# Reshaping a nanobody against carbonyl reductase

Our target is a carbonyl reductase from a protostome: MSSTAKKLDGRIAIVTASTDGIGFAVAKRLASDGAQVVVSSRKQKNVDAAVAKLKTEGLTVTGMVCHVGLKEDREKLIEDTVSKFGGLDILISNAAVNPVFGPVLSCPEDAWDKIFDINVKTAFLLAKSAVPHMEKRGRGSIIFISSIAGFQPFSALGAYSVSKTALLGLTKVLAQEVGHSGIRVNCIAPGVIQTKFSAMLVDNDDVRNKVLEGIPLQRIGQPDDMGGLASFLCSDDASFITGENIVAAGGAQSRL

Our starting binder is this nanobody: QVQLVESGGGLVQPGGSLRLSCAASGFTISDNYMTWVRQAPGKGPEWIATIWYDGSLYYDDSTKGRFTISRDNAKNTLYLQMTSLKPEDTALYYCAKEVDEGYDDEYSYLAYRGPGTQVTVSS

Folding the sequences together gives this model.
């Protein structure tokens, strides 16, 4: 490919839960790097707003409503993307829920089921639906968005943390199964990321200093910190990287 | 702009009842998971109950049977009906809106919350 082509030119990408936060930042960066990007969320208003916002920044993306917990929505997301663009090259599975907290032994069974249904089962089922289309293209890149909580569980977020650990294993097993088809499967495990909400928490000097004690880079991450890593992992520059769970946490909980 | 304002707290005797309200603006509560959380003096935040957008209800075991979460979609307001109150229920109570994008820290459940309303159970 010539030096004037963007690194993701010709790639067709789906990013789930991409109307805010990390998913939006990833979708924005993939589009900036030349991919045809489908943004999605379960709410039409949020999808429309995300598409409009990217348009004001000079980026054209396609919006699709998808509640990843609903089989019909998952199937339609894949089918409509392939129908509209002729294939699928990139899947970023970012959707997750965390409706409860407290000791894991206090987690209601129905809440546990919902957490695993959304955070693990739908990630698997979306990948399962995407792989045949990537095989047909002769290439593919799948990224699961996990968390440093998947490596070291957070005490008040036990069920959520376990679901994020499950994604680390899913990444490895899928990479082993689909690598022969030119499909790479990796995971990004973000650390503490700046949100509208976490700004409230870190405005307190004592809380902020406590959080920063665990972060060698001495700053809270931004959603945009994830975009470049996702784009790199999806590009040919990462052609020998698959089955890896990559922590992006400013040095928090780094490991051998 | 998402805003949540709690009300209805106060001083109540053991065994008493109280209904907390959470007025929401900037979003539709029936489109979201909504949660009640409390924080007692000297303790960390404690999850109480969640109502899903489809109406499914989840309760912490310690308050199940005594506390009831509900909503009025026309008023865009969340409620917590508390009965058989005990001194250990003394806390700051606040409501919270779901985190849509799966943020990855132990404080993600507080992404959108109000300032809270104080409940004090004392004779």
């Amino acid at each position: 490919m010539s030096s004037t082509a963007k690194k993701l030119d010709g790639r067709i990408a789906i990013v789930t839960a991409s109307t805010d936060g990390i998913g939006f930042a990833v979708a924005k960066r993939l589009a900036s790097d030349g991919a045809q990007v489908v943004v999605s969320s379960r709410k039409q208003k949020n999808v429309d707003a995300a598409v409009a916002k990217l348009k004001t920044e000079g980026l054209t993306v396609t919006g699709m409503v998808c509640h990843v917990g609903l089989k019909e929505d998952r199937e339609k997301l894949i089918e409509d993307t392939v129908s509209k663009f002729g294939g699928l090259d990139i899947l970023i599975s970012n959707a997750a829920v965390n409706p409860v907290f407290g000791p894991v032994l206090s987690c209601p069974e129905d809440a546990w089921d919902k957490i695993f249904d959304i955070n693990v089962k739908t990630a698997f089922l979306l990948a399962k639906s995407a792989v045949p289309h990537m095989e047909k293209r002769g290439r593919g890149s799948i990224i699961f968005i996990s968390s440093i909580a998947g490596f070291q569980p957070f005490s008040a977020l036990g069920a959520y943390s376990v679901s994020k650990t499950a994604l680390l294993g899913l990444t490895k097993v899928l990479a082993q199964e689909v690598g022969h088809s030119g499909i790479r499967v990796n995971c990004i495990a973000p650390g503490v990321i700046q949100t509208k909400f976490s700004a409230m928490l870190v405005d307190n000097d004592d809380v902020r200093n406590k959080v920063l004690e665990g972060i060698p880079l001495q700053r809270i991450g931004q959603p945009d910190d994830m975009g470049g890593l996702a784009s790199f992992l999806c590009s040919d520059d990462a052609s020998f990287i698959t089955g890896e769970n990559i922590v992006a946490a400013g040095g928090a909980q780094s490991r051998l | 702009q998402v805003q949540l304002v709690e009300s209805g707290g106060g001083l109540v005797q053991p065994g008493g009842s109280l209904r907390l309200s959470c007025a929401a603006s900037g979003f539709t509560i029936s489109d979201n998971y909504m949660t009640w959380v409390r924080q007692a003096p000297g303790k960390g935040p404690e999850w109480i109950a969640t109502i899903w957008y489809d109406g499914s209800l989840y309760y912490d075991d310690s308050t199940k049977g005594r506390f009831t979460i509900s909503r009025d979609n026309a008023k865009n307001t969340l409620y917590l009906q508390m009965t058989s109150l005990k001194p250990e229920d003394t806390a700051l109570y606040y409501c919270a809106k779901e985190v849509d994008e799966g943020y990855d820290d132990e404080y993600s459940y507080l992404a959108y919350r109000g300032p809270g309303t104080q409940v004090t159970v004392s004779s």

All structures and binding effects here are computed, not measured, and may be mistaken.

## Y33F, E106D, S108T and L110F

We begin with Y33F in CDR1 and E106D, S108T and L110F in CDR3, and the variant ranks worse. Beforehand, binder Y33 lies against target V97 and P99, and binder E106 against target F154 and L157, while the other two positions only graze the surface. The mutations look conservative, but the variant cannot be placed reliably, so contacts cannot tell us which ones hurt.

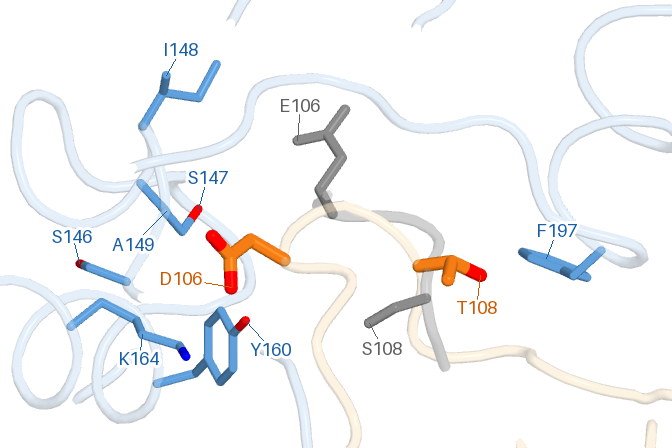
E106D and S108T, laid onto the earlier pose near target S147, Y160 and F197, with old side chains gray, new ones orange and target residues blue. Only one of the repeated predictions is pictured each time, with dashes for its possible hydrogen bonds; the discussion ignores those that don't recur across predictions.

## D31Y, N32Q, Y109W and A111W

Combining D31Y, N32Q, Y109W and A111W ranks far worse. Originally, CDR1 residues D31 and N32 hydrogen-bond to target R42 and K43, while CDR3 residues Y109 and A111 meet target F101 and F197. Every replacement is larger, so crowding is plausible, though we have no trustworthy pose to check.

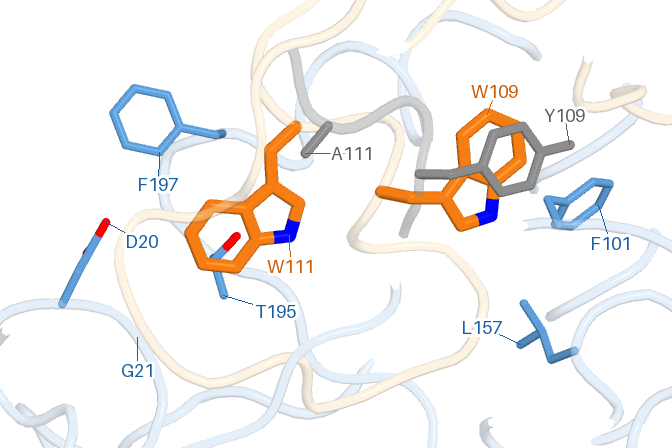
A111W and Y109W, with target F101, L157 and F197.

## W52D, Y53W, D100M and Y112K

With W52D, Y53W, D100M and Y112K, the ranking is essentially unchanged, and the start remains our working design. In CDR2, D52 trades tryptophan's packing against target P99 and K114 for a salt bridge to that lysine, and W53 stays beside target R42 and H67. In CDR3, M100 hardly reaches the target, and position 112 moves from target K196 to M200. Elsewhere, new salt bridges appear and a hydrogen bond to target Y160 disappears, so gains and losses may cancel.

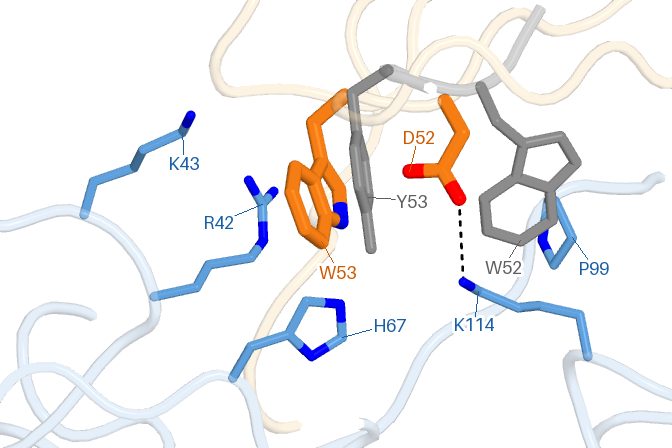
Y53W and W52D, with target R42, H67, P99 and K114.

## Y53N

Y53N alone ranks worse. The binder's tyrosine rests against target R42 and hydrogen-bonds to target H67. Asparagine probably lacks the reach and flat surface to do both, although this variant's pose is uncertain.

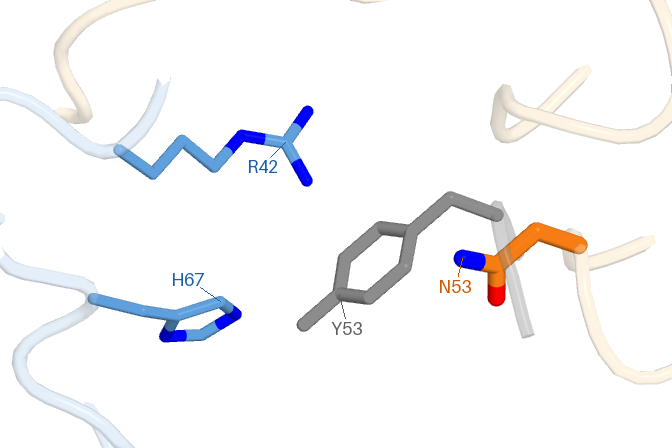
Y53N, with target R42 and H67.

## T50L

T50L, in CDR2, ranks better and becomes our working design. Threonine touches target P99 and hydrogen-bonds to its backbone; leucine gives up the bond but keeps the contact. A larger nonpolar surface against the proline ring may be worth more than that bond.

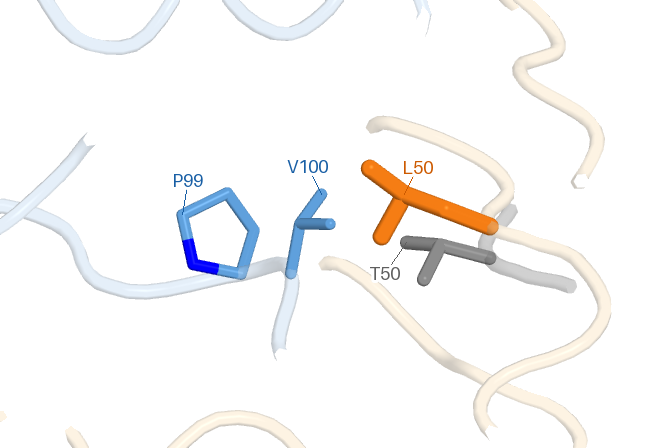
T50L, with target P99 and V100.

## L110F

Now L110F comes by itself and ranks better, so we carry it forward with T50L. In the working design this CDR3 leucine touches target M200, whereas phenylalanine meets target F101, suggesting favorable packing between aromatic rings. Binder Y53 also gains a hydrogen bond to target R42. Notice that this mutation belonged to our first, lower-ranking variant: a group's result can hide a useful member.

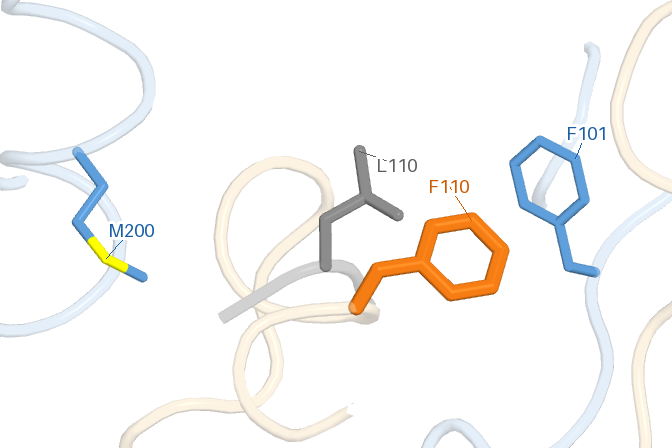
L110F, with target F101 and M200.

## Y103D, D104N, Y107F and S108D

The CDR3 set Y103D, D104N, Y107F and S108D ranks better, and all four join the working design. Binder D103 keeps tyrosine's contact with target T195 but loses G21 and F197, and sits near the like charge of target D20. Binder N104 leaves target N98 and Y160 to hydrogen-bond with the backbone of target I193.

Binder F107 holds target V192, exchanges L201 and V211 for F154, and bonds through its backbone to target S198. Binder D108 turns a glancing contact into a hydrogen bond with target T195, and binder G102 gains a backbone-to-backbone bond with target I22. The loop seems better seated, but no single mutation can take the credit.

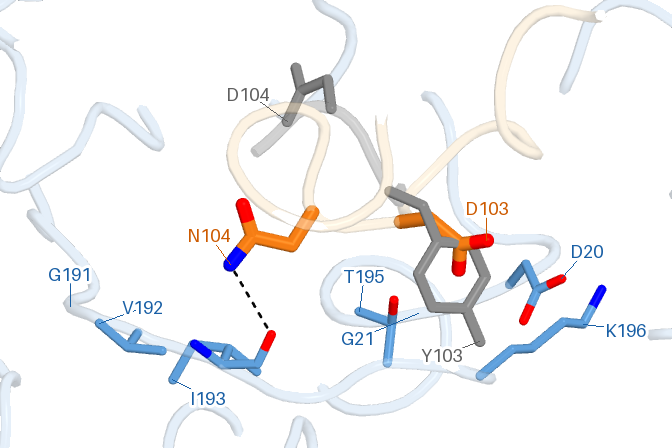
Y103D and D104N, with target D20, I193 and T195.

## W52M

The W52M variant ranks far worse. The binder's tryptophan spans target V97, P99 and K114; methionine reaches only the lysine, and binder W47, Y53 and N104 lose hydrogen bonds. The broad ring may brace the interface. Aspartate's earlier tolerance here could reflect its salt bridge or its accompanying mutations.

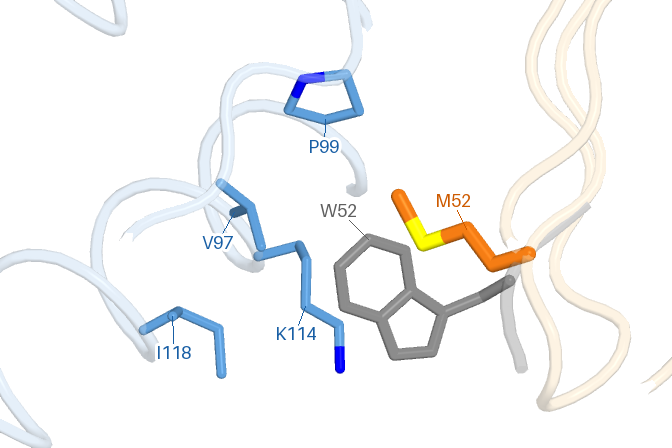
W52M, with target V97, P99 and K114.

## G102D

G102D, in CDR3, ranks far worse. Glycine's backbone bond to target I22 gives way to packing against target A17, T19 and D20 and hydrogen bonds with T19 and S41. Those added contacts do not explain the drop. Perhaps losing the backbone bond, or confining a carboxylate beside acidic target D20, costs more than they return.

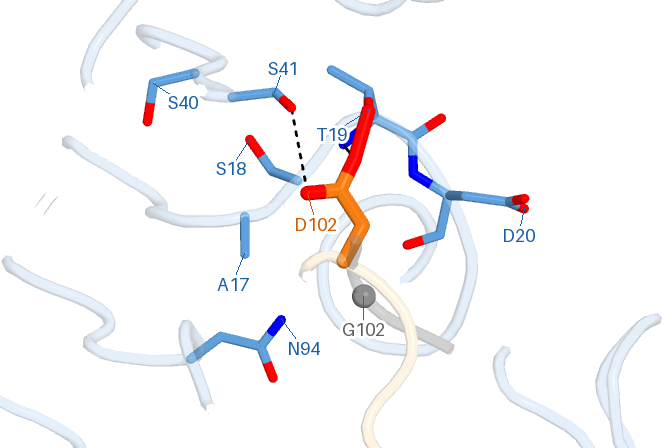
G102D, with target A17, T19, D20 and S41.

## Y59V, E101D, F107S and F110N

Together, Y59V, E101D, F107S and F110N rank far worse. Binder Y59 only brushes target P108, but binder E101 forms a salt bridge with target R42, and the two phenylalanines meet target F154 and F101. Shortening the acid and removing both rings plausibly undermines these contacts, but no dependable pose emerges.

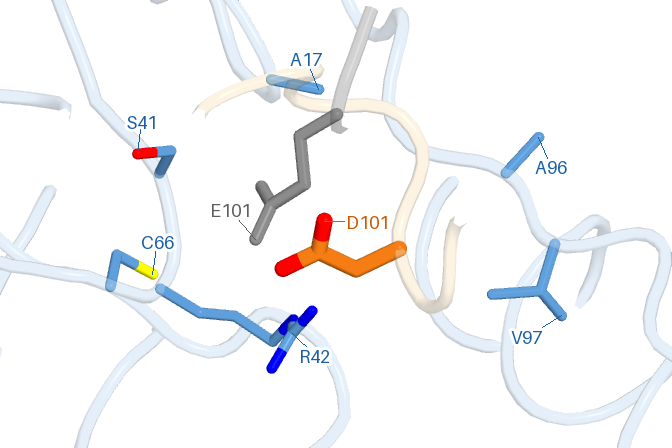
E101D, laid onto the earlier pose near target A17, S41 and R42.

## L50T, D103Y, D105G and D108S

When we combine L50T, D103Y, D105G and D108S, the design ranks worse. Binder T50 regains its bond to the backbone of target P99, and binder Y103 replaces a like-charge pairing with a hydrogen bond to target D20. Binder G105 swaps packing against target N98 for backbone bonds to N98 and Y160, while binder S108 loses the bond to target T195. Giving up leucine probably contributes, given its earlier benefit alone.

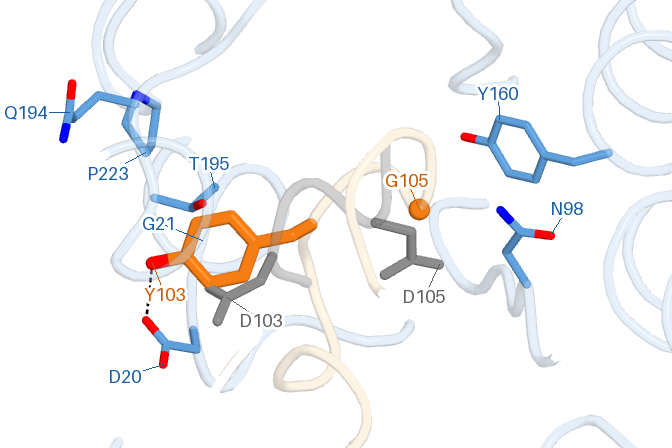
D103Y and D105G, with target D20, N98, Y160 and T195.

## Y33H

Y33H leaves the design ranking far worse. This CDR1 tyrosine covers target V97 and P99, whereas histidine merely skims target R42. Binder W47 also loses its bond to the backbone of target P99. A smaller, more polar ring seems poorly suited to this nonpolar patch.

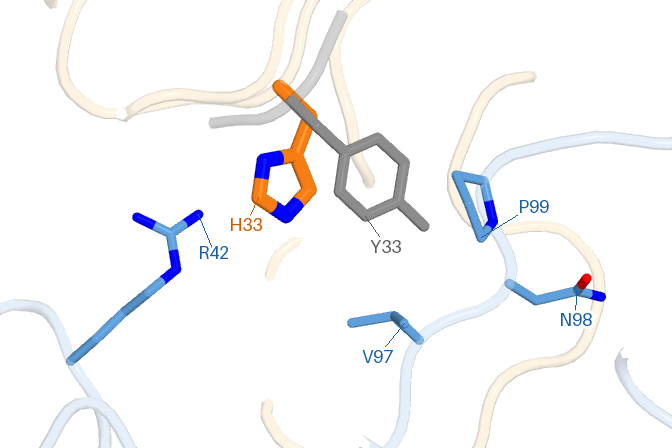
Y33H, with target R42, V97 and P99.

## E106K

Reversing a CDR3 charge with E106K ranks worse. Glutamate hydrogen-bonds to target S147 and Y160 and nestles against F154 and L157; lysine contacts target N98 instead. It cannot accept hydrogen bonds from those hydroxyls, which may unsettle the loop, since binder N104 and D108 lose their bonds too.

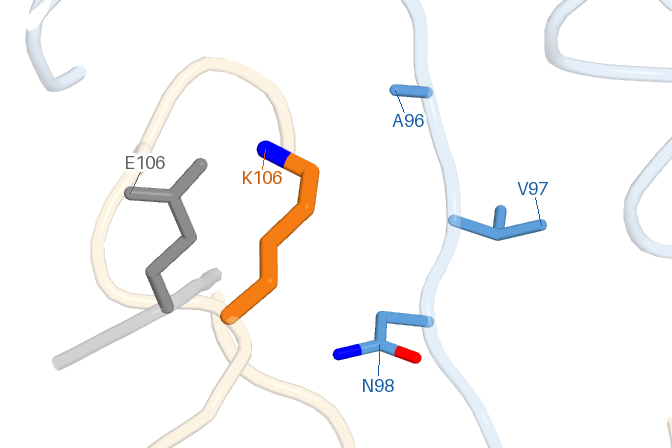
E106K, with the old binder laid onto the new pose near target A96, V97 and N98.

## D103Y, N104Y, F107Y and Y109P

The variant carrying D103Y, N104Y, F107Y and Y109P ranks far worse. The pose shifts: binder Y103 moves from target T195 toward I22, S147 and P190, binder Y104 abandons target I193 for V97, N98 and Y160, and binder Y107 loses target F154. Binder P109 still touches target F101 but loses tyrosine's bond to the backbone of target P99. Added bulk and proline's rigidity may together distort CDR3.

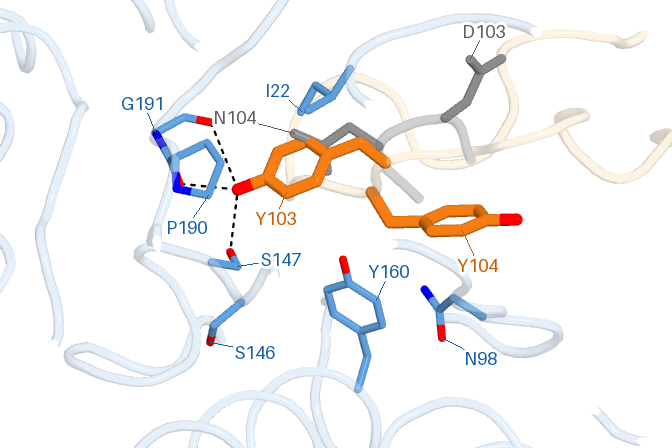
D103Y and N104Y, with the old binder laid onto the new pose near target I22, N98, S147 and Y160.

## L50H

With L50H, the design ranks far worse. Histidine touches target P99 as leucine does, but binder Y33, Y53 and Y58 lose interactions with target P99, R42 and A111, respectively. A rigid, polar ring may disturb neighbors that leucine accommodates.

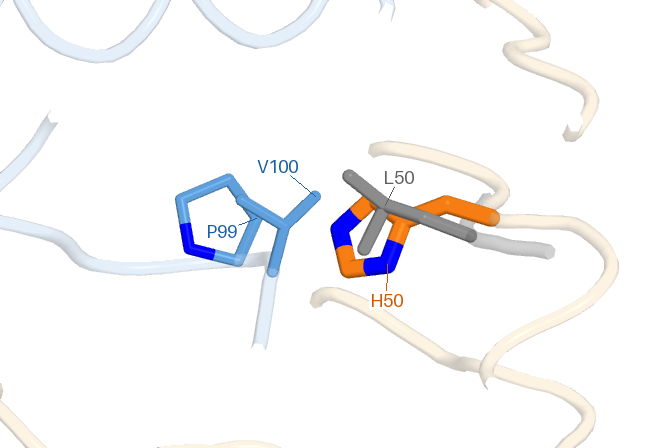
L50H, with target P99 and V100.

## What this target asks of a binder

The overall best carries T50L, Y103D, D104N, Y107F, S108D and L110F, and ranks far better than the start, with a confidently predicted interface.

Here is its sequence: QVQLVESGGGLVQPGGSLRLSCAASGFTISDNYMTWVRQAPGKGPEWIALIWYDGSLYYDDSTKGRFTISRDNAKNTLYLQMTSLKPEDTALYYCAKEVDEGDNDEFDYFAYRGPGTQVTVSS

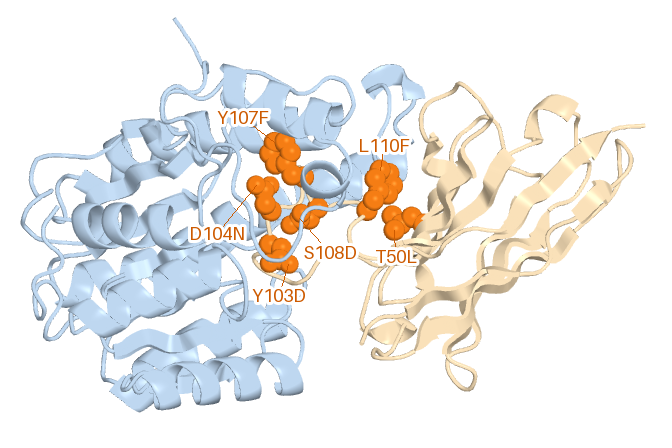
The final complex, with the target pale blue, the binder pale orange and side chains differing from the start as orange spheres.

The predictions favor nonpolar and aromatic cover for the target loop from V97 to F101. Binder Y33, L50 and W52 gather around target P99, while binder Y109 and F110 join framework V37, P45 and W47 around target F101. At target R42, they favor an aromatic residue at binder position 53, alongside the acids E98 and E101.

In the binder's CDR3, the favored pattern is glycine at 102, glutamate at 106 facing target S147 and Y160, and D103, N104, F107 and D108 as a set.

The predictions argue against histidine at binder positions 33 or 50, methionine at 52, asparagine at 53, aspartate at 102 and lysine at 106. They also caution against adding bulk or stripping aromatic rings at several CDR3 positions at once. New hydrogen bonds alone do not ensure better predicted binding; preserving the packing and the loop's fit appears to matter more.